Mutating a minibinder against a bacterial Rrf2 family transcriptional regulator

Target sequence: MRLTRGADYGIRCILYLAKQGGERAVLLRDISQAEEVPQSFLAKIFHTLGKAGLVKSRRGANGGFFLARPADRITLRELIEALEGPIALNMCLIREGECDRSDVCPVHPVWVEAQERMLEVLERATVAQLVEKSAPSPRSRSRRRRS

Starting binder: GPERVIEVDEEFLQEFALELWLRLEDFMDELERENGGRLSEEEYEEELRRELENIFVRMIERIQENGVLTPEDEEELEELYQESAEFMIEFYLD

Predicted complex (target, then binder):
């Protein structure tokens, strides 16, 4: 699985909002400058995220976009699915009956198990955790070791 | 005289950019339904460029029916359109 450009930018935008406190409204123009993404593309991304209930907007002088839920209540899985649609490692997992050989395919159960494990990892990762990891930490700066 | 001048603030620009995307998405969905994915990349690009221009013209005409755009605001919308159109074409051909 490879994320599209839109999903990459959408994840970065959500992390940006969370770093600003999550509840403070941010203008798309400011996000565009900070993340170097065209403002028109951000308009589309934030429309999609809004329909998914991940962001809200506020009008007026202090307007802009902000997280619709606390950052610790937003998972990477639901963020990716909002931006990419349902996650599937293979076509036979996208919807029932997509592959009429699913019942006899020896590879199908392997795809099912792999997908379940991947979804577990994505479900445990929250935006709050990802923001915490992106802040400078003593461990990430001090990896000098003698070998 | 001082007709109603359209206020082109940040919210207006965001809504304008979003409408470009939504109208283009509707067109691309219809194009795919009608052609079943048989257009070449070159044919898709030609259709995209033509429709984006049509969408932009119709959007500007609708705005001007509701009020007056200053020359500065017209230029700003044109610039937003040009930047958006290039990105949108790359997005659909990628």
């Amino acid at each position: 699985m490879r994320l599209t450009r839109g999903a990459d930018y959408g994840i970065r935008c959500i992390l940006y909002l969370a770093k600003q406190g999550g509840e403070r409204a941010v203008l798309l123009r400011d996000i565009s400058q900070a993340e170097e993404v065209p403002q028109s593309f951000l308009a589309k991304i934030f429309h999609t995220l809004g329909k998914a209930g991940l962001v809200k907007s506020r009008r007026g002088a202090n307007g802009g976009f902000f997280l619709a839920r606390p950052a610790d209540r937003i998972t990477l899985r639901e963020l990716i699915e909002a931006l990419e649609g349902p996650i599937a490692l293979n076509m036979c997992l996208i919807r029932e009956g997509e592959c009429d050989r699913s019942d006899v395919c020896p590879v199908h159960p392997v795809w099912v198990e792999a997908q379940e494990r991947m979804l577990e990892v994505l479900e445990r990762a929250t935006v709050a955790q990802l923001v915490e990891k992106s802040a400078p930490s003593p461990r990430s700066r001090s990896r000098r070791r003698r070998s | 005289g001082p007709e109603r001048v359209i206020e082109v603030d940040e919210e207006f620009l965001q809504e304008f950019a979003l409408e470009l995307w939504l109208r283009l998405e509707d067109f691309m969905d219809e194009l795919e339904r009608e052609n079943g994915g048989r257009l070449s990349e070159e044919e898709y690009e030609e259709e995209l460029r033509r429709e984006l221009e049509n969408i932009f013209v119709r959007m500007i005409e609708r705005i001007q029916e509701n009020g007056v755009l200053t020359p500065e605001d017209e230029e700003e919308l044109e610039e937003l359109y040009q930047e958006s159109a290039e990105f949108m074409i790359e997005f659909y051909l990628d």

Every structure here, and every verdict on whether binding rises, falls or holds, is computed rather than measured.

Binder Q14, in helix 1, rests against target L28, while E90, in helix 3, grazes target R5. Is the Q14W/E90R mutant a poorer binder than the starting design?

Result: Yes, it is predicted to be poorer, and it cannot be placed reliably on the target. Tryptophan may be too bulky, or the new arginine may repel target R5.

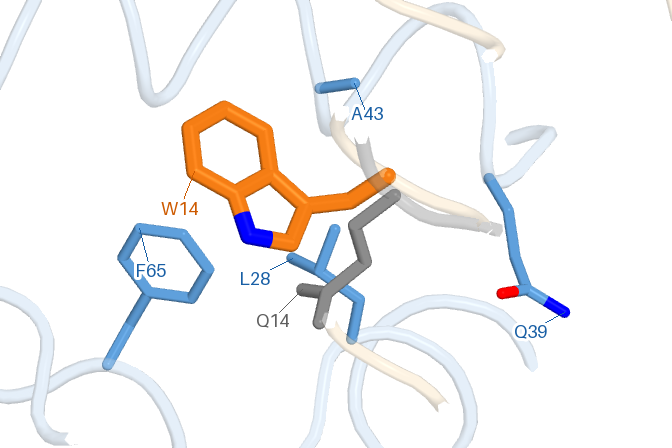
Q14W near target L28 and Q39, with the old side chain gray, the new one orange and target residues blue. These views use one predicted model apiece and draw its polar contacts as dashes; only those that persist from model to model count as bonds in the text.

Binder S84, in helix 3, hydrogen-bonds to target S40. Is S84H, together with Q14V beside target L28, bad news for binding?

Result: Yes, predicted binding falls and the binding mode is uncertain. Valine lacks a polar tip and histidine is much larger than serine, so either could be responsible.

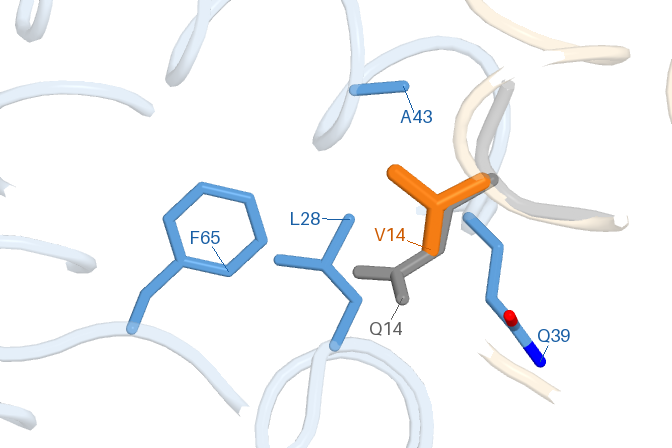
Q14V near target L28 and Q39.

Binder E11, in helix 1, forms a salt bridge with target R59. How does shortening it and Q14, with E11D and Q14N, affect affinity?

Result: Predicted affinity increases, making this the running best. D11 gives up the salt bridge but stays against R59 and hydrogen-bonds to the backbone of target G60. N14 still touches target L28 and adds a hydrogen bond to target Q39. Shorter polar groups seem to suit this surface, though the pair shares the credit.

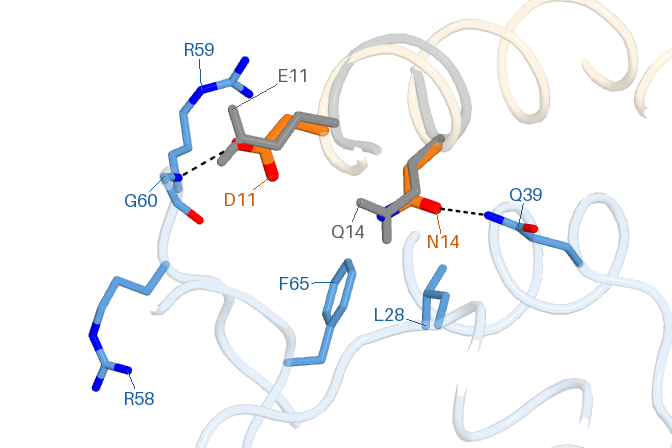
E11D and Q14N near target L28, Q39, R59 and G60.

In binder helix 1, A17 lies against target S40 and E25 pairs with target K44. What is the likely effect of A17Q with E25Q?

Result: Likely a large loss in binding, with no dependable model of the complex. Glutamine may crowd position 17, and at 25 it cannot form a salt bridge.

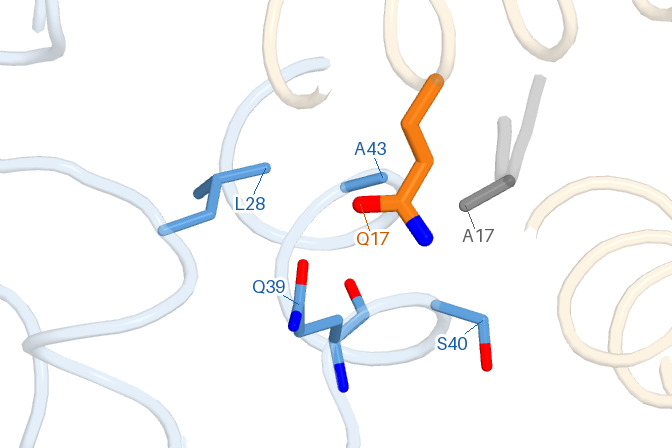
A17Q near target Q39, S40 and A43.

Binder E10 touches target L27 and forms a salt bridge with target R29, while D11 meets target R59 and G60. Would the E10Q/D11Q mutant outcompete the running best?

Result: No, it is predicted to lose badly, and its placement is unresolved. Neutralizing both acids probably weakens attraction to the target's arginines.

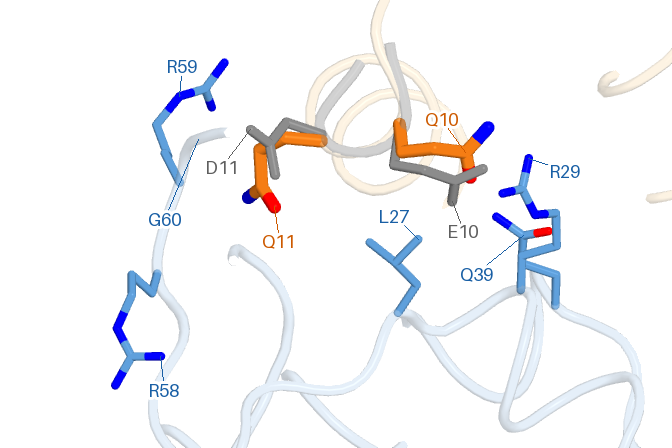
E10Q and D11Q near target R29, R59 and G60.

In binder helix 1, E15 pairs with target R59, and W21 lies against target F41 and K44. Is the E15D/W21D mutant a poorer binder than the running best?

Result: Yes, it is predicted to be poorer. D15 keeps its salt bridge, and D21 retains both neighbors while adding a salt bridge to K44. Binder Y92 also hydrogen-bonds to K44, but binder F87 leaves target R5. The new polar bonds may not repay the loss of tryptophan's broad surface.

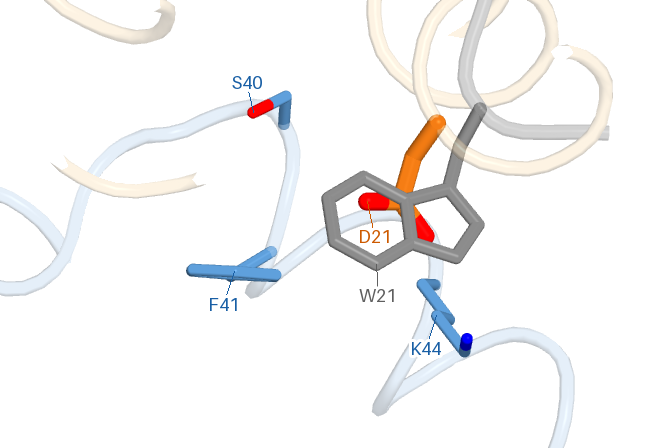
W21D near target S40, F41 and K44.

Binder E10 faces target L27 and R29, and D11 faces target R59 and G60. Is swapping these acids, with E10D and D11E, bad news for binding?

Result: Neither good nor bad, by prediction, and the running best stays. D10 keeps the R29 salt bridge, while E11 trades the G60 hydrogen bond for a salt bridge to R59. Retaining both charges may explain the tie.

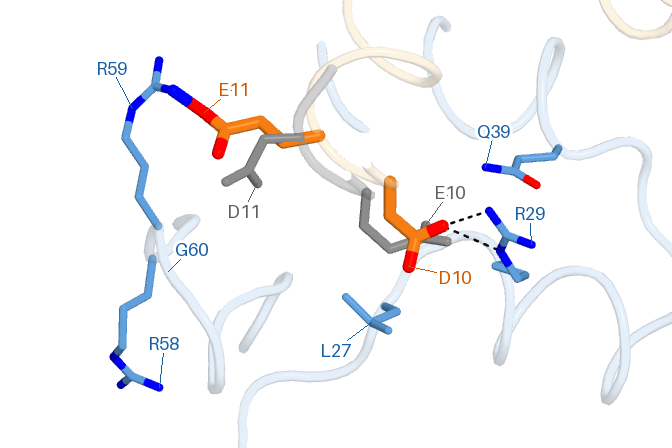
E10D and D11E near target R29, R59 and G60.

Binder N14 touches target L28 and hydrogen-bonds to target Q39, while E76, in helix 3, pairs with target R29. How do N14L and E76Q affect affinity?

Result: Predicted affinity drops sharply, and no clear binding mode emerges. Leucine cannot supply the hydrogen bond, nor glutamine the salt bridge, and either loss could matter.

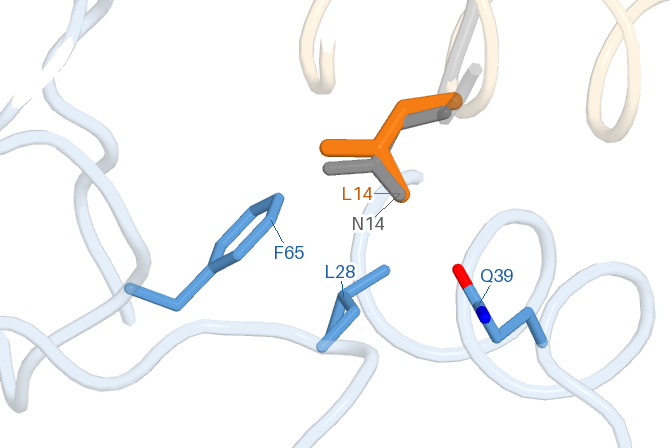
N14L near target L28, Q39 and F65.

Binder E15 pairs with target R59, and L18, on the same helix, sits against target A43 and H47. What is the likely effect of E15A with L18I?

Result: Likely a large loss in binding, with the binder's position left uncertain. Alanine removes a charge, and isoleucine, branching close to the backbone, may fit less well than leucine.

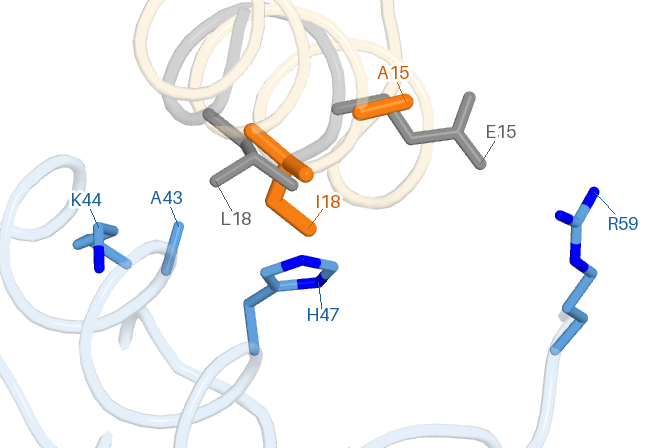
E15A and L18I near target A43, H47 and R59.

Binder N14 meets target L28 and Q39, and E25 pairs with target K44. Would the N14W/E25L mutant outcompete the running best?

Result: No, it is expected to fall far behind, and it cannot be placed reliably. Both hydrophobic replacements remove polar interactions, which plausibly accounts for the loss.

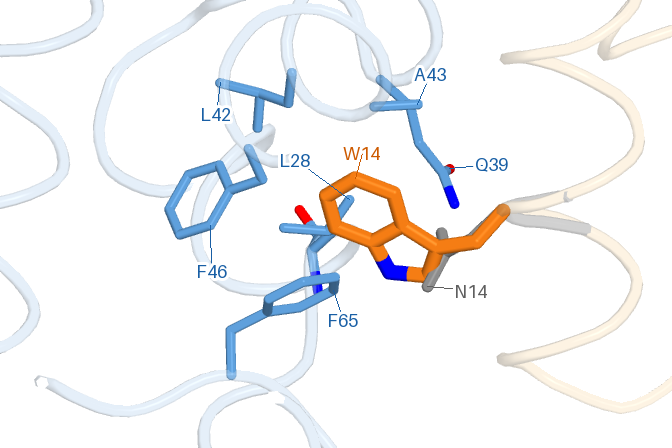
N14W, overlaid on the earlier design's pose, near target L28, Q39 and F65.

Binder E10 and E15 form salt bridges with target R29 and R59, respectively. Is the E10D/E15D mutant a poorer binder than the running best?

Result: No, it is predicted to be better and becomes the running best. Both salt bridges survive, although position 10 makes less nonpolar contact and binder F87 leaves target R5. The contacts do not explain the gain, but shorter acids may lose less flexibility on binding. The presence of E15D here makes W21D the likelier cause of that pair's earlier loss.

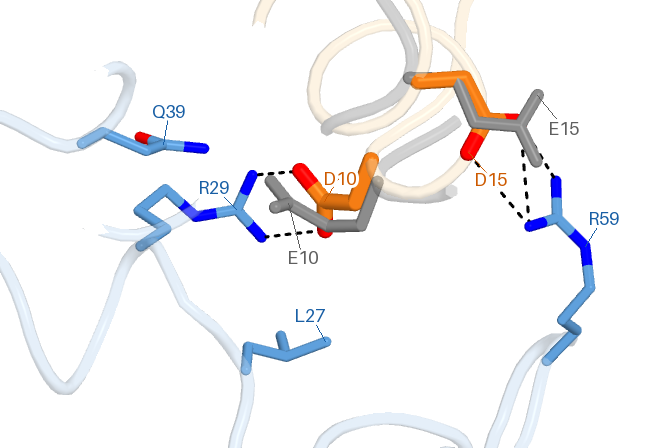
E10D and E15D near target R29 and R59.

In binder helix 3, E75 has no lasting target contact and F91 lies against target F41. Is E75A with F91L bad news for binding?

Result: No, the prediction is good news, and both mutations join the running best. L91 touches target R5 as well as F41, while A75 stays clear of the target. Leucine may fit this edge better, or alanine may stabilize the helix.

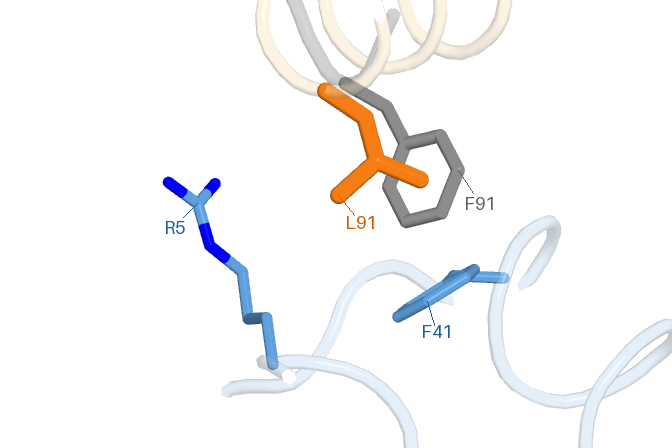
F91L near target R5 and F41.

Binder D11 touches target R59 and hydrogen-bonds to target G60, while S84 hydrogen-bonds to target S40. How do D11Q and S84T affect affinity?

Result: Predicted affinity decreases greatly. T84 keeps its hydrogen bond and fits closer against S40, but Q11 loses the G60 bond. Binder D10 also slips from target L27, and binder W21 from target S40. Losing the acid at 11 is the likelier cause.

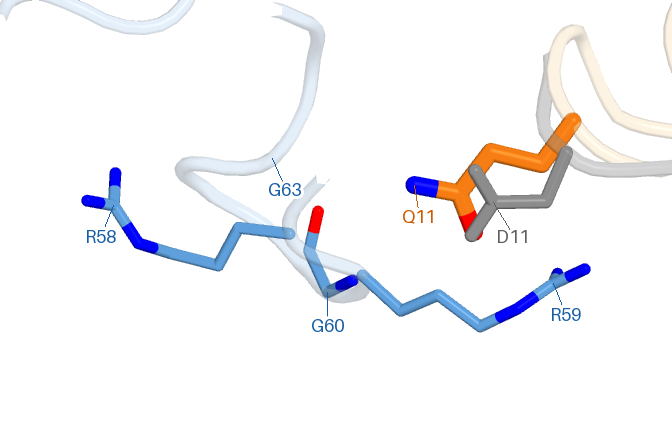
D11Q near target R59 and G60.

Binder Q64, in helix 2, has no lasting target contact, while S84 bonds to target S40. What is the likely effect of Q64K with S84T?

Result: Likely a gain in binding, and this becomes the running best. K64 stays off the target, and T84 keeps the hydrogen bond while adding close contact with S40, probably through its methyl group. Binder L22 now reaches target K44, though binder L91 leaves target F41. Neither mutation is isolated, but threonine's presence here points further to D11Q in the previous mutant.

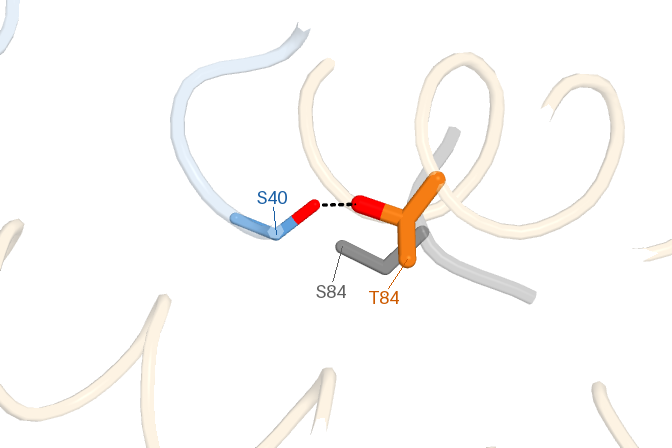
S84T beside target S40.

Binder D10 touches target L27 and pairs with target R29, while A17 nestles against target Q39 and S40. Would the D10E/A17V mutant outcompete the running best?

Result: No, it is predicted to lose heavily, with no dependable placement. Earlier designs accommodate glutamate at 10, so crowding by valine at 17 is the stronger suspect.

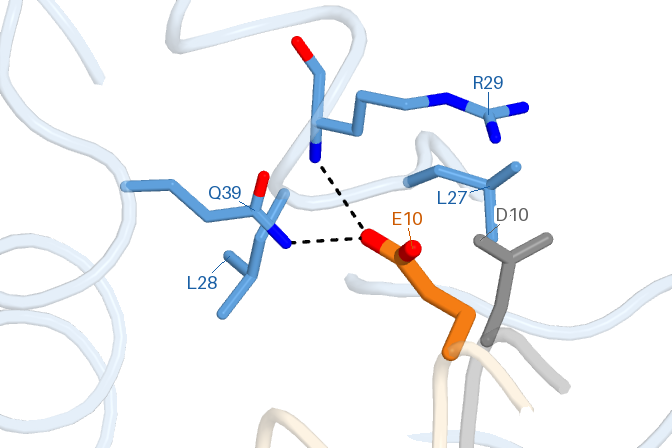
D10E near target L27 and R29.

Binder L18 touches target A43, K44 and H47, and F87, in helix 3, lies against target Y9, P38 and F41. Is the L18M/F87E mutant a poorer binder than the running best?

Result: Yes, far poorer by prediction, and its binding mode is unresolved. A charge on that largely nonpolar patch is probably costly, although methionine may contribute.

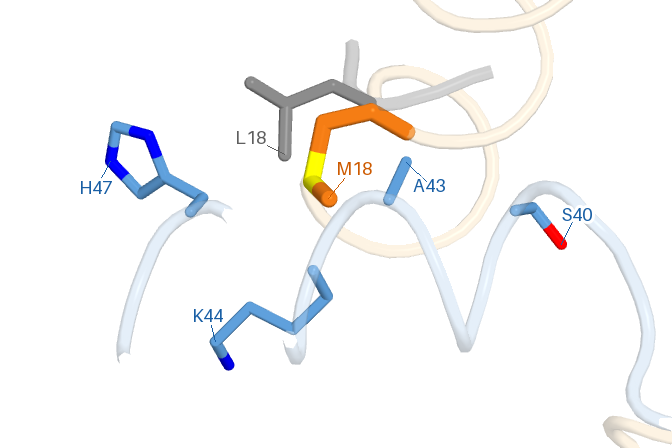
L18M, overlaid on the earlier design's pose, near target A43, K44 and H47.

Binder N14 meets target L28 and Q39, and L18 covers target A43, K44 and H47. Is N14Y with L18A bad news for binding?

Result: Yes, predicted binding falls steeply and the complex cannot be modelled reliably. Tyrosine may overfill position 14, while alanine may leave a gap at 18.

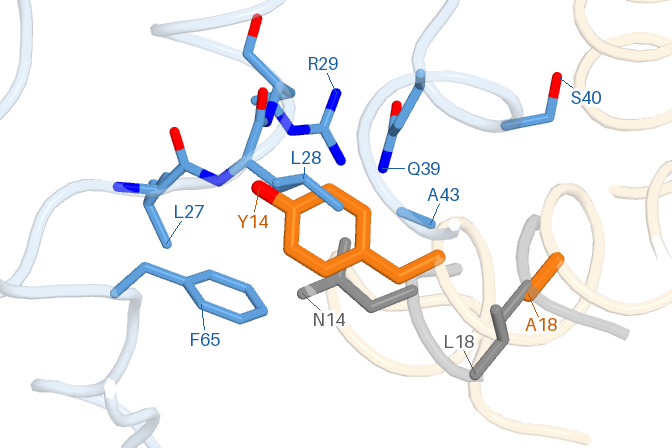
N14Y and L18A, overlaid on the earlier design's pose, near target L28, Q39 and A43.

Binder R50, in helix 2, has no lasting target contact, and L80, in helix 3, brushes target Q39 and S40. How do R50K and L80M affect affinity?

Result: There is no discernible effect on predicted affinity, so neither is kept. K50 stays off the target and M80 only grazes Q39, as might be expected of conservative changes outside the core of the interface.

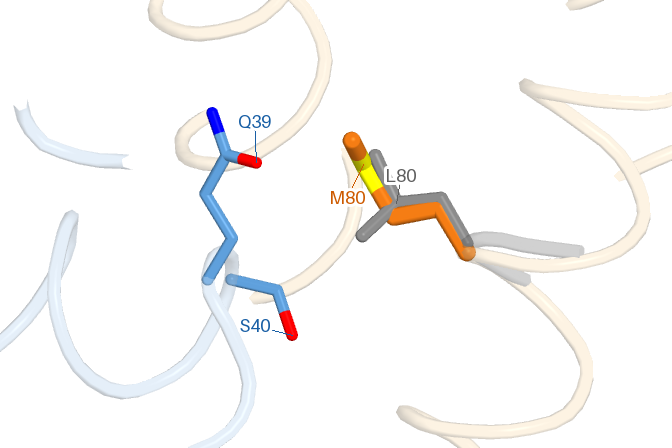
L80M near target Q39 and S40.

The best design overall carries E10D, E11D, Q14N, E15D, Q64K, E75A, S84T and F91L. It is predicted to bind far better than the starting design, and its interface is modelled with confidence.

Final binder: GPERVIEVDDDFLNDFALELWLRLEDFMDELERENGGRLSEEEYEEELRRELENIFVRMIERIKENGVLTPEDEAELEELYQETAEFMIELYLD

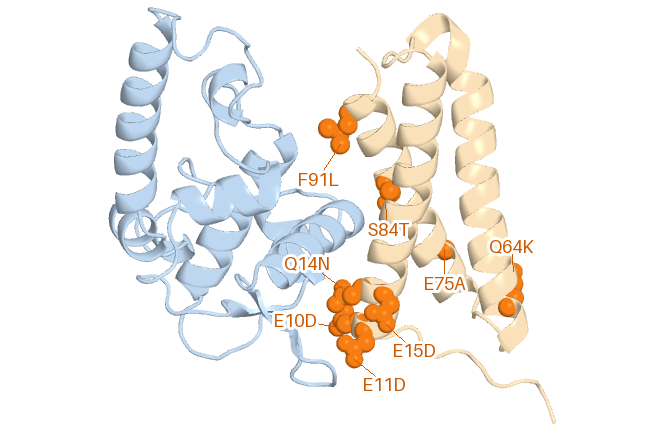
The final complex, with the target pale blue, the binder pale orange and side chains that differ from the start as orange spheres.

Against this target, the predictions favor acids facing its basic residues: binder D10 and E76 at target R29, D11 and D15 at target R59, and E25 at target K44. Binder position 14 suits a short polar side chain that can hydrogen-bond to target Q39. Position 17 suits tiny alanine, and 84 a small hydroxyl-bearing residue, both beside target S40.

The favored nonpolar contacts are binder L18 against target A43 and H47, W21 against target F41 and K44, F87 against target Y9, P38 and F41, and L91 against target R5. The predictions argue against neutralizing the interface acids, putting hydrophobic or aromatic residues at 14, enlarging 17, replacing L18, or swapping W21 or F87 for an acid. Because every mutant carries a pair of mutations, these preferences for individual positions remain inferences.